# Nanobody designs against a succinyltransferase-like protein

Target, a succinyltransferase-like protein from Pseudomonadota: MRFISAFKNKIAITCKNMRGRNNVRSTHVSTKAIGASIGIETLYETHVDSESRIGSYTYIGEHTNITKSNIGRFCSIANNVSIGQGEHVLDHISTSSIFYKTPWKTLTQHDCNIESDVWIGVDAVILRGVNVGFGAVIAANAVVTKDVPPFAIVGGVPARLIRYRFSADDQNLILASRWWEHEHHEAKSIIQQLEVNISRSKQ

Starting nanobody, numbered sequentially along the chain: EVQLVESGGGVVQPGGSLRLSCVASRIDVSRRSMAWYRQTPGNQRDWLATILIFGQKVYADSVKGRFTVSRDNAKNTVYLQMNSLRPEDTALYYCRDGFGFYWGQGTLVTVSS

Folding the sequences together gives this model.
Amino acid sequence: MRFISAFKNKIAITCKNMRGRNNVRSTHVSTKAIGASIGIETLYETHVDSESRIGSYTYIGEHTNITKSNIGRFCSIANNVSIGQGEHVLDHISTSSIFYKTPWKTLTQHDCNIESDVWIGVDAVILRGVNVGFGAVIAANAVVTKDVPPFAIVGGVPARLIRYRFSADDQNLILASRWWEHEHHEAKSIIQQLEVNISRSKQ
Amino acid sequence: EVQLVESGGGVVQPGGSLRLSCVASRIDVSRRSMAWYRQTPGNQRDWLATILIFGQKVYADSVKGRFTVSRDNAKNTVYLQMNSLRPEDTALYYCRDGFGFYWGQGTLVTVSS
């Protein structure tokens, strides 16, 4: 039975790779999570469940675990990252999920969202219920326990703000361009134009 | 399953106003970006407005100053307030989640005298 199921999943991933020009190398990535996205790359032994979604042009390293989470476009997620793992209830007498009526629903009741163009360093942990804003950077080994604003660089345990990548004005210009909502070639052209505009305004 | 349901479309005269609603189920509009698009026959869907997760609002030049995007978190609803409507605003209007995974079915707006 597992041989037939594993074989069917391998075929389904191969079809997604051909249709979307994806390079999904792990058999533990749900095809529902890939959906209609294109240009996705994952390395081996990465797990993405069927209630997760992965945006186009996102890279995910090896041994990363993503549970019931939305991942935007053009993200770079390194090796050994944990995103949106189950969260136990603290105000019951016991923290054990064996006592939950609906363990999966209880453990994953809050959303976990990684916006587009986010870079997550190796060994980072993103807790359930966290939103990571557009273009944010999560340093290696960080434990993210709270929402991360757009373009913020955060690090540590618990993660704290290190700095922003851009001034508020430049952040607004980049967000207004919506470059990440385009296909790769158009996105590249928009980014090149933004680089000119931002460089010129600093001179 | 995630559903986005638009409503509020209809027939209106030039210069009139309409308020579109997008009710979401199984996603929390307060914790993700949400967007409005429109489509005329034979054309691609055009982006109109986005409300970002931290409250910033961004508009296409063609609607800036006339359209306002907002949300009501208690109702899990995103709105598009359309003022000073023109015949060229006639289109099928769609709600989309900010990740781009889910579309609504659309609501038709017709602007004619």

All structures and binding effects described here are computed, not measured.

## Design 1: Ser33→Ile and Phe99→Trp

Together, Ser33→Ile in CDR1 and Phe99→Trp in CDR3 are predicted to be harmless, with no clear benefit. Ile33 only grazes the target's Glu115, as serine did. The larger Trp99 keeps phenylalanine's contacts with target residues Asn70, Ile71, Gly72 and Asn113 but loses Ile114 and Glu115. New contacts from the binder's Ile53 and Phe54 may compensate. The starting sequence remains the template.

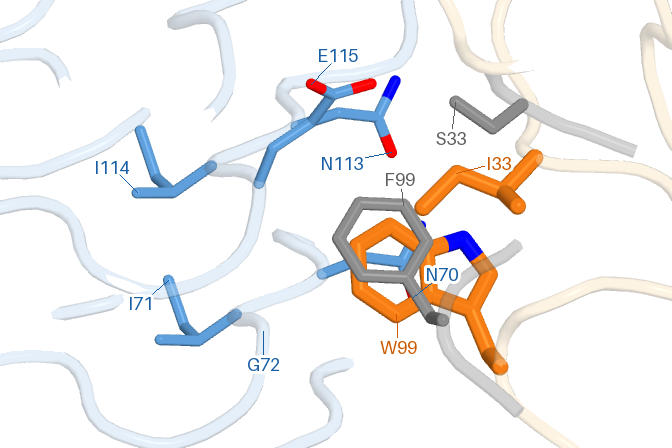
Ser33→Ile and Phe99→Trp near the target's Asn70, Asn113 and Glu115, with old side chains gray, new ones orange and target residues blue. Each close-up shows one of several predicted models, with close polar atoms joined by dashes; the text counts only contacts that most of the models share.

## Design 2: Ser30→Gly and Leu52→Asp

With Ser30→Gly in CDR1 and Leu52→Asp in CDR2, the nanobody is more likely to bind, by the model. Position 30 has no lasting target contact either way, and Asp52 gives up leucine's contact with target Leu175, merely brushing Pro150.

The gain may come from CDR1 settling differently. Its Arg31 trades a salt bridge with target Asp147 for contact with His110, Arg32 forms a salt bridge with Asp111, and Ser33 hydrogen-bonds to Glu115. Neither swap can be credited alone, and both enter the template.

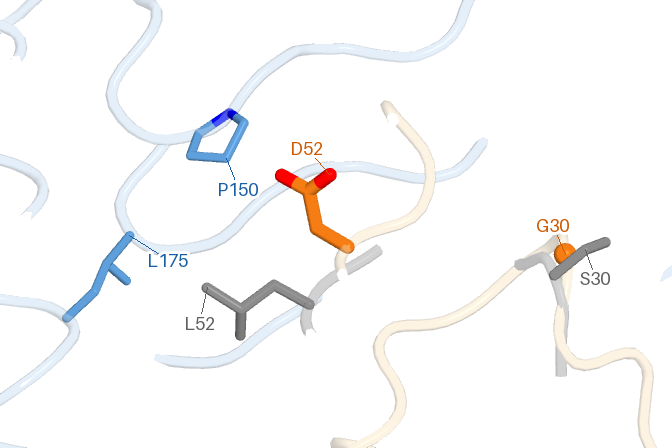
Ser30→Gly and Leu52→Asp, with the target's Pro150 and Leu175.

## Design 3: Arg31→Tyr

Arg31→Tyr in CDR1 is predicted to be very harmful. Arginine lies against the target's His110 and donates a hydrogen bond to the backbone of Gly129. Tyrosine loses both and rests on Asn131, though the binder's backbone still bonds to Asn113. A rigid ring probably cannot reproduce the reach of arginine's flexible chain and polar tip. The template keeps Arg31.

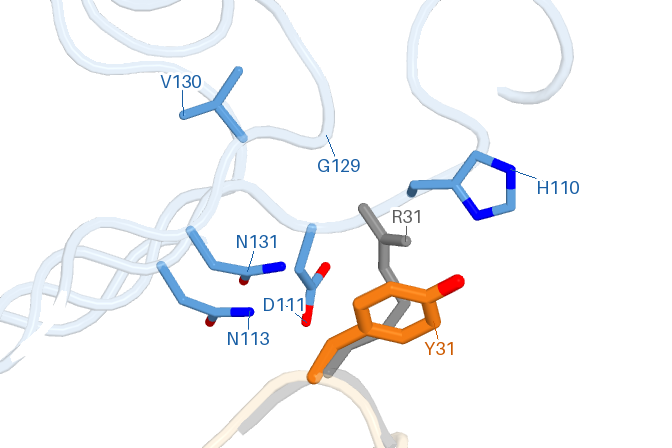
Arg31→Tyr beside the target's His110, Asn113, Gly129 and Asn131.

## Design 4: Arg32→Asn and Tyr59→Val

Pairing Arg32→Asn in CDR1 with Tyr59→Val in CDR2 makes binding less likely, by the model. The short, neutral Asn32 replaces a salt bridge to target Asp111 with a hydrogen bond to Asn113, and neighboring Arg31 shifts from the target's His110 back to Asp147. Val59 loses tyrosine's faint touch on target Ala176. Letting go of Asp111 is a plausible cause, but the swaps are not separated, and neither is kept.

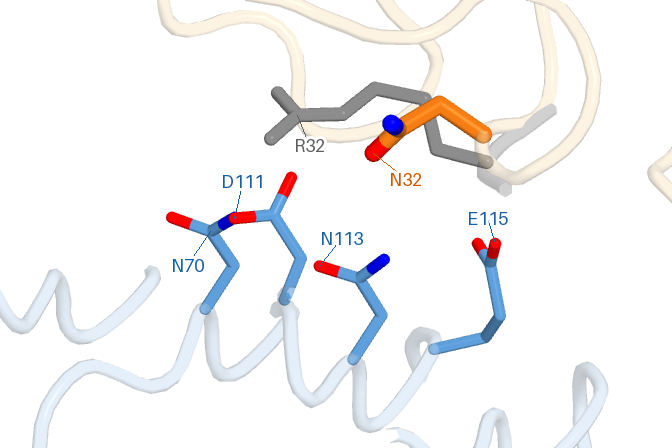
Arg32→Asn with the target's Asn70, Asp111, Asn113 and Glu115.

## Design 5: Arg32→Trp

The swap Arg32→Trp is predicted to be harmless. The salt bridge goes, but tryptophan hydrogen-bonds to the same target residue, Asp111, and lays its ring against Asn70. This suggests that position 32 can do without a positive charge if it still reaches Asp111 and adds some packing. With no clear gain, the template stays as it is.

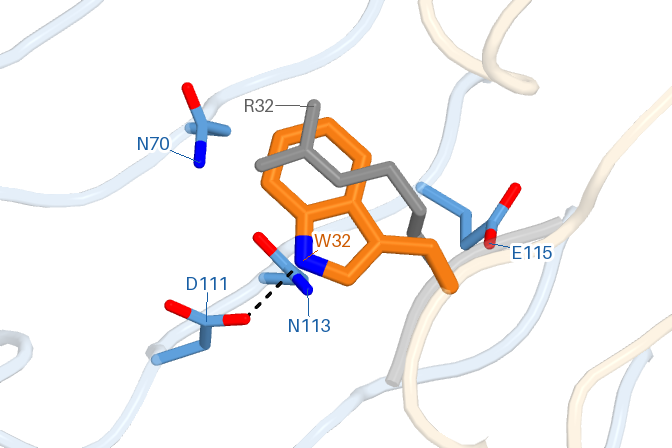
Arg32→Trp near the target's Asn70 and Asp111.

## Design 6: Arg31→Trp

Arg31→Trp leaves the nanobody far less likely to bind, by the model. No reliable bound arrangement emerges, so tryptophan's contacts cannot be described. Its bulky ring may be a poor fit for the space arginine occupies between the target's His110 and Gly129. The swap is dropped.

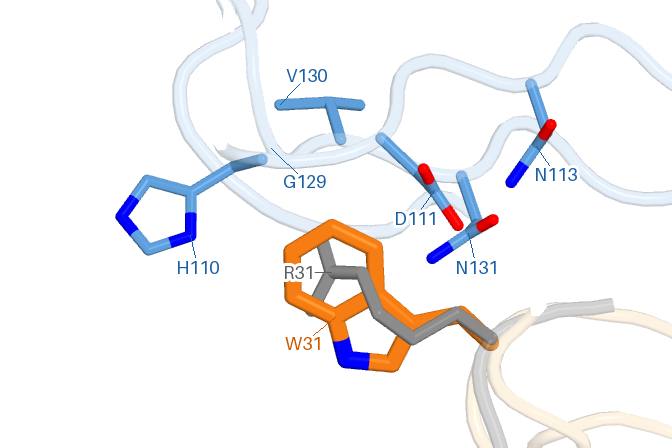
Arg31→Trp with the target's His110, Asp111, Asn113 and Gly129.

## Design 7: Ile53→Lys and Phe54→Val

In CDR2, the combination of Ile53→Lys and Phe54→Val is predicted to be very harmful. Lys53 keeps isoleucine's contacts with target Asn131 and Asp147 and even adds a salt bridge to the latter. Val54, however, loses the whole loop segment that phenylalanine covered: Asp147, Val148, Pro149 and Pro150. Aromatic rings stack well against prolines, and an exposed salt bridge probably cannot repay that loss. Both swaps are discarded.

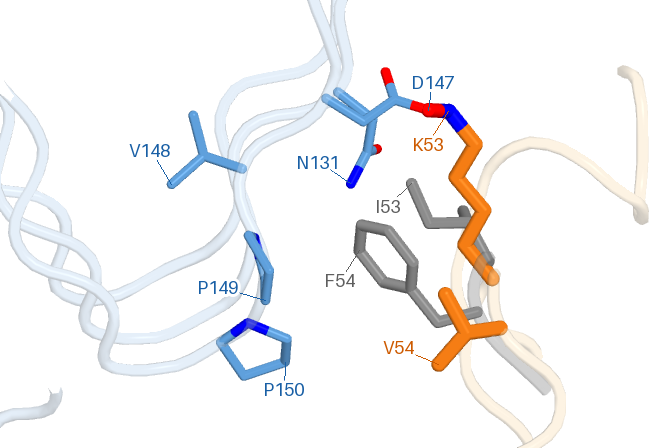
Ile53→Lys and Phe54→Val beside the target's Asn131 and the stretch from Asp147 to Pro150.

## Design 8: Ser33→Asn and Arg96→Phe

Binding becomes far less likely, by the model, with Ser33→Asn in CDR1 and Arg96→Phe in CDR3. In the template, Ser33 hydrogen-bonds to target Glu115, while Arg96 forms a salt bridge with Glu181 but sits near the like-charged Arg178. The new design has no dependable placement on the target, so contacts cannot show which swap is responsible. The template is unchanged.

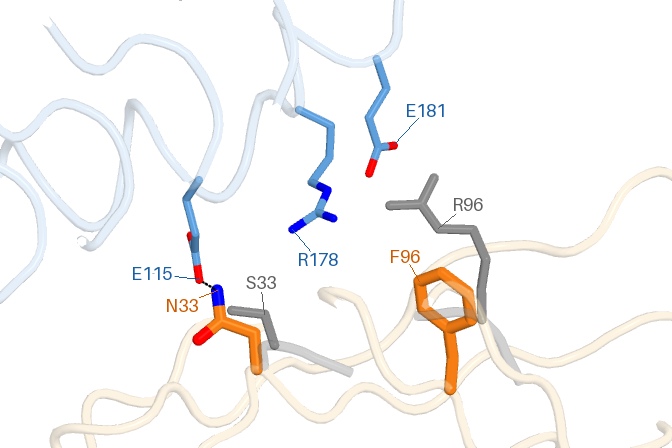
Ser33→Asn and Arg96→Phe, with the target's Glu115, Arg178 and Glu181.

## Design 9: Ser33→Tyr and Val58→Arg

Ser33→Tyr, made alongside Val58→Arg in CDR2, is predicted to be very harmful. Tyr33 abandons target Glu115 to lean on and hydrogen-bond with Arg178, which loses its bond to the binder's Thr50. Arg58 keeps valine's contact with Leu175 on the target helix and bonds to Asn172, but gives up Ala176. These larger side chains seem to gain polar contacts at the expense of a better existing fit. Neither is carried forward.

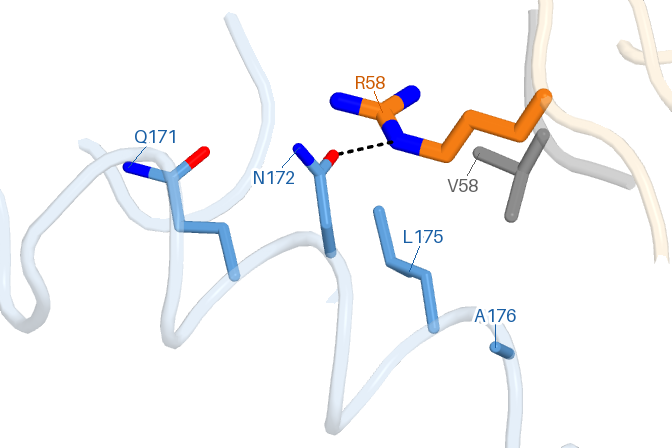
Val58→Arg beside the target's Gln171, Asn172, Leu175 and Ala176.

## Design 10: Arg31→Phe and Arg32→Leu

The double CDR1 swap Arg31→Phe and Arg32→Leu is predicted to be harmful. Phe31 retains only the backbone hydrogen bond to target Asn113, losing His110 and Gly129. Leu32 cannot pair with Asp111 and just skims Glu115. Nonpolar side chains have no good hydrogen-bond donors for these target oxygens, which may explain the decline. Both arginines stay in the template.

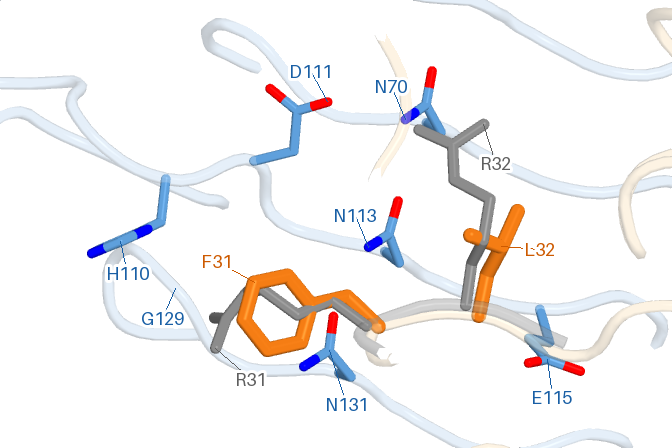
Arg31→Phe and Arg32→Leu near the target's His110, Asp111, Glu115 and Gly129.

## Design 11: Asp52→Met

With Asp52→Met in CDR2, the design is less likely to bind, by the model. Methionine reaches target Leu175, as the original leucine did, whereas aspartate hardly meets the target. Elsewhere, the binder's Arg31 loses His110, and framework residues Tyr37 and Trp47 lose Glu181 and Ala176, respectively. A longer side chain here may nudge the nanobody out of its favored seating. Asp52 is retained.

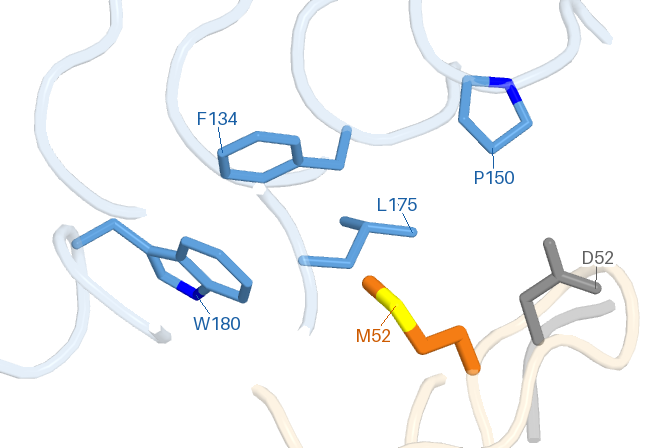
Asp52→Met with the target's Phe134, Pro150, Leu175 and Trp180.

## Design 12: Asp52→Glu and Val58→Gly

Asp52→Glu and Val58→Gly together are predicted to be very harmful. Glu52 contacts target Leu175 and forms a salt bridge with Arg178, but Gly58 has no side chain to cover Leu175 and Ala176 as valine did. The binder's Arg31 also slips off His110, and its Ile53 off Asp147. Lost hydrophobic packing, extra length at position 52, or both could be responsible. The template takes neither swap.

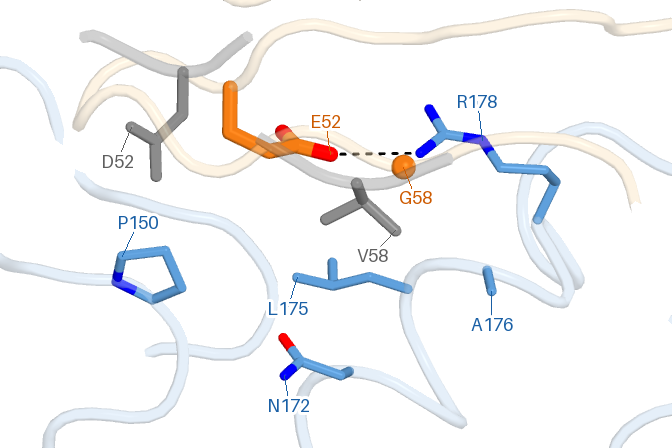
Asp52→Glu and Val58→Gly near the target's Leu175, Ala176 and Arg178.

## Design 13: Arg31→Gly and Phe99→Trp

A nanobody carrying Arg31→Gly and Phe99→Trp is far less likely to bind, by the model. Gly31 preserves the backbone bond to target Asn113 but loses His110 and Gly129. Trp99 covers much of phenylalanine's patch, losing Ile71 and hydrogen-bonding to the backbone of Ile114. Since Trp99 was tolerated in design 1, albeit in another background, the missing arginine is the likelier cause. Both swaps are set aside.

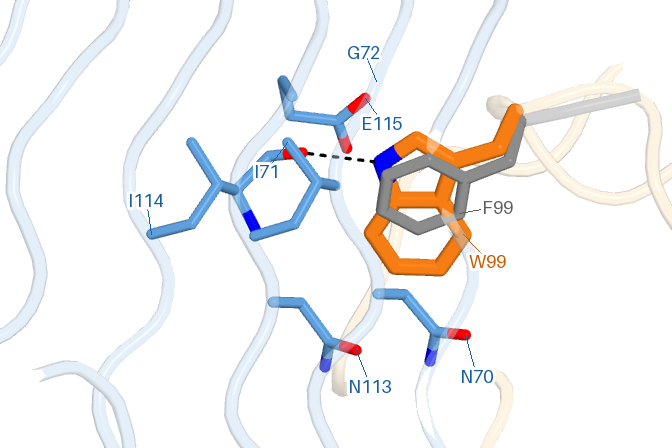
Phe99→Trp beside the target's Asn70, Ile71, Gly72, Asn113, Ile114 and Glu115.

## Design 14: Tyr102→Trp

Tyr102→Trp in CDR3 is predicted to be harmless. A glancing contact with target Arg53 gives way to an equally light one with Asn70, so this position appears peripheral. The binder's Arg96 loses both its salt bridge with Glu181 and its unfavorable closeness to Arg178, changes that may offset each other. The template keeps Tyr102.

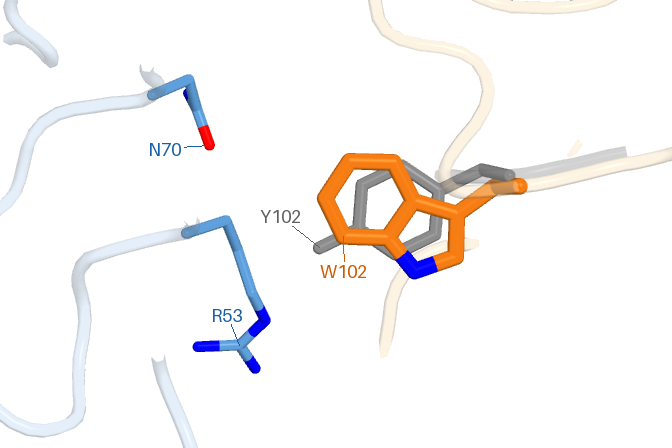
Tyr102→Trp with the target's Arg53 and Asn70.

## Design 15: Ile53→Glu and Phe54→Tyr

The CDR2 swaps Ile53→Glu and Phe54→Tyr are jointly predicted to be very harmful. No trustworthy complex results, so any explanation is tentative. Glu53 would put a negative charge where isoleucine touches target Asp147, and Tyr54 would add a hydroxyl to the ring lying against Pro149 and Pro150. Charge repulsion or crowding could follow. Neither swap is adopted.

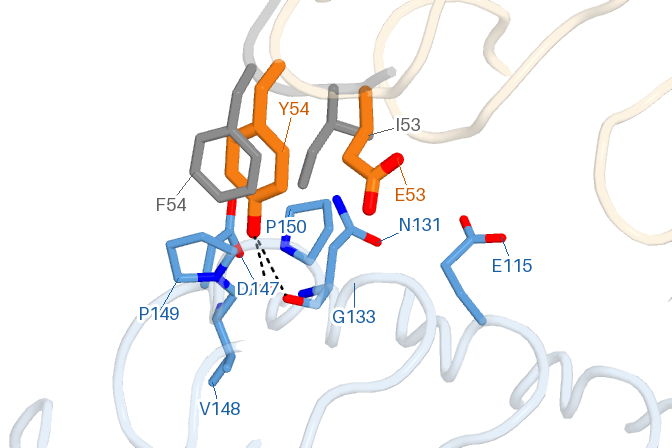
Ile53→Glu and Phe54→Tyr near the target's Glu115, Asn131, Asp147, Pro149 and Pro150.

## Design 16: Arg32→Tyr and Ile53→Ala

With Arg32→Tyr and Ile53→Ala, binding is about as likely as for the template, by the model. Tyr32 replaces the salt bridge with hydrogen bonds to target Asp111 and Asn70 and rests against Asn70, much like Trp32. Ala53 loses Asp147 and only brushes Asn131. Either isoleucine's packing matters little or tyrosine makes up for it. The template does not change.

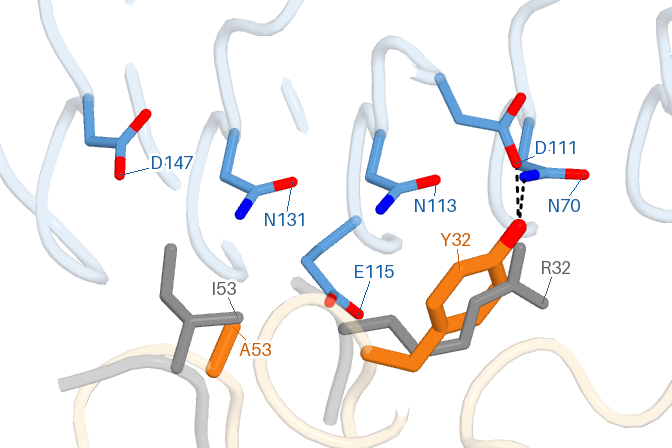
Arg32→Tyr and Ile53→Ala with the target's Asn70, Asp111, Asn131 and Asp147.

## Design 17: Arg31→Leu

Arg31→Leu is predicted to be very harmful. Leucine keeps the backbone bond to target Asn113 but neither reaches His110 nor bonds to Gly129. Because an aliphatic side chain fares poorly just as the aromatic ones do, ring bulk cannot be the whole explanation. The site seems to need arginine's length and hydrogen-bonding tip, and the template retains it.

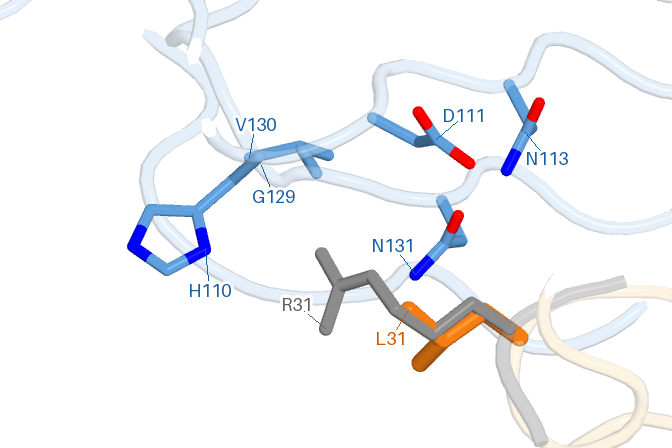
Arg31→Leu beside the target's His110, Asn113 and Gly129.

## Design 18: Gln56→Arg

Gln56→Arg in CDR2 is predicted to be helpful. Glutamine only grazes target Pro150, whereas arginine extends to the helix, lying along Gln171 and Leu175 and hydrogen-bonding to Gln171. Its long chain and polar tip appear to suit this partly hydrophobic, partly polar surface. The binder's Arg31 also gains packing against Gly129, while Arg96 moves away from Arg178 and Glu181. The swap joins the template.

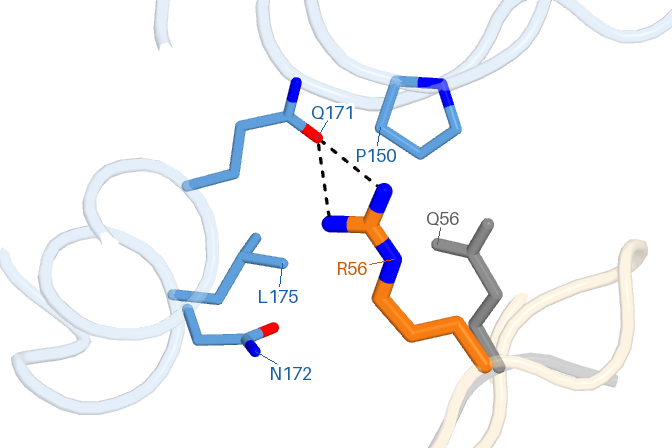
Gln56→Arg with the target's Pro150, Gln171, Asn172 and Leu175.

## The final design

Design 18 is the best overall, carrying Ser30→Gly, Leu52→Asp and Gln56→Arg. By the model, it is far more likely to bind than the starting nanobody, and its interface is predicted with confidence.

Final sequence: EVQLVESGGGVVQPGGSLRLSCVASRIDVGRRSMAWYRQTPGNQRDWLATIDIFGRKVYADSVKGRFTVSRDNAKNTVYLQMNSLRPEDTALYYCRDGFGFYWGQGTLVTVSS

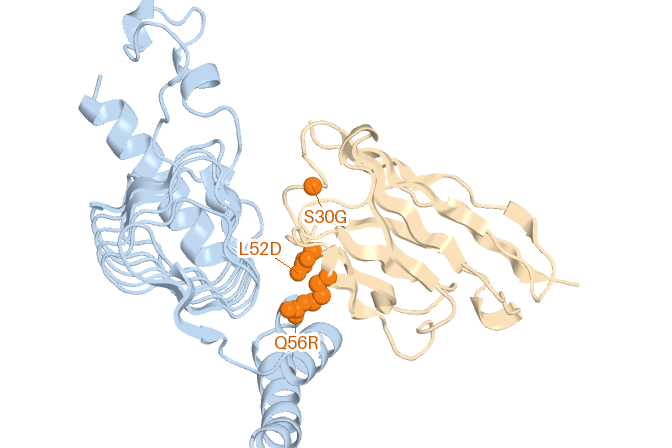
The final complex, with the target pale blue, the binder pale orange and side chains that differ from the start as orange spheres.

## What this target wants from a binder

In CDR1, the predictions most clearly favor arginine at position 31, lying against target His110 and Gly129 and bonding to the backbones of Asp111 and Gly129. Position 32 favors a long hydrogen-bond donor that reaches Asp111, whether arginine, tryptophan or tyrosine. The small Ser33 supplies a hydrogen bond to Glu115.

In CDR2, they favor Phe54 against the target loop from Asp147 to Pro150 and the compact, hydrophobic Val58 against Leu175 and Ala176, although both were only swapped in pairs. Arg56 adds a hold on Gln171 and Leu175, and the short Asp52 is preferred despite making little contact.

In CDR3, an aromatic ring at position 99 covers the target surface around Asn70 and Asn113. The binder's Tyr37, Trp47 and Thr50 engage the region from Ala176 to Glu181, but were never varied.

The predictions argue against replacing Arg31 and, less firmly, against lengthening residue 52, shrinking residues 54 or 58, or placing an acid at position 53 beside target Asp147. They favor new contacts that leave the existing fit intact, since an added salt bridge or hydrogen bond often fails to offset what is lost elsewhere.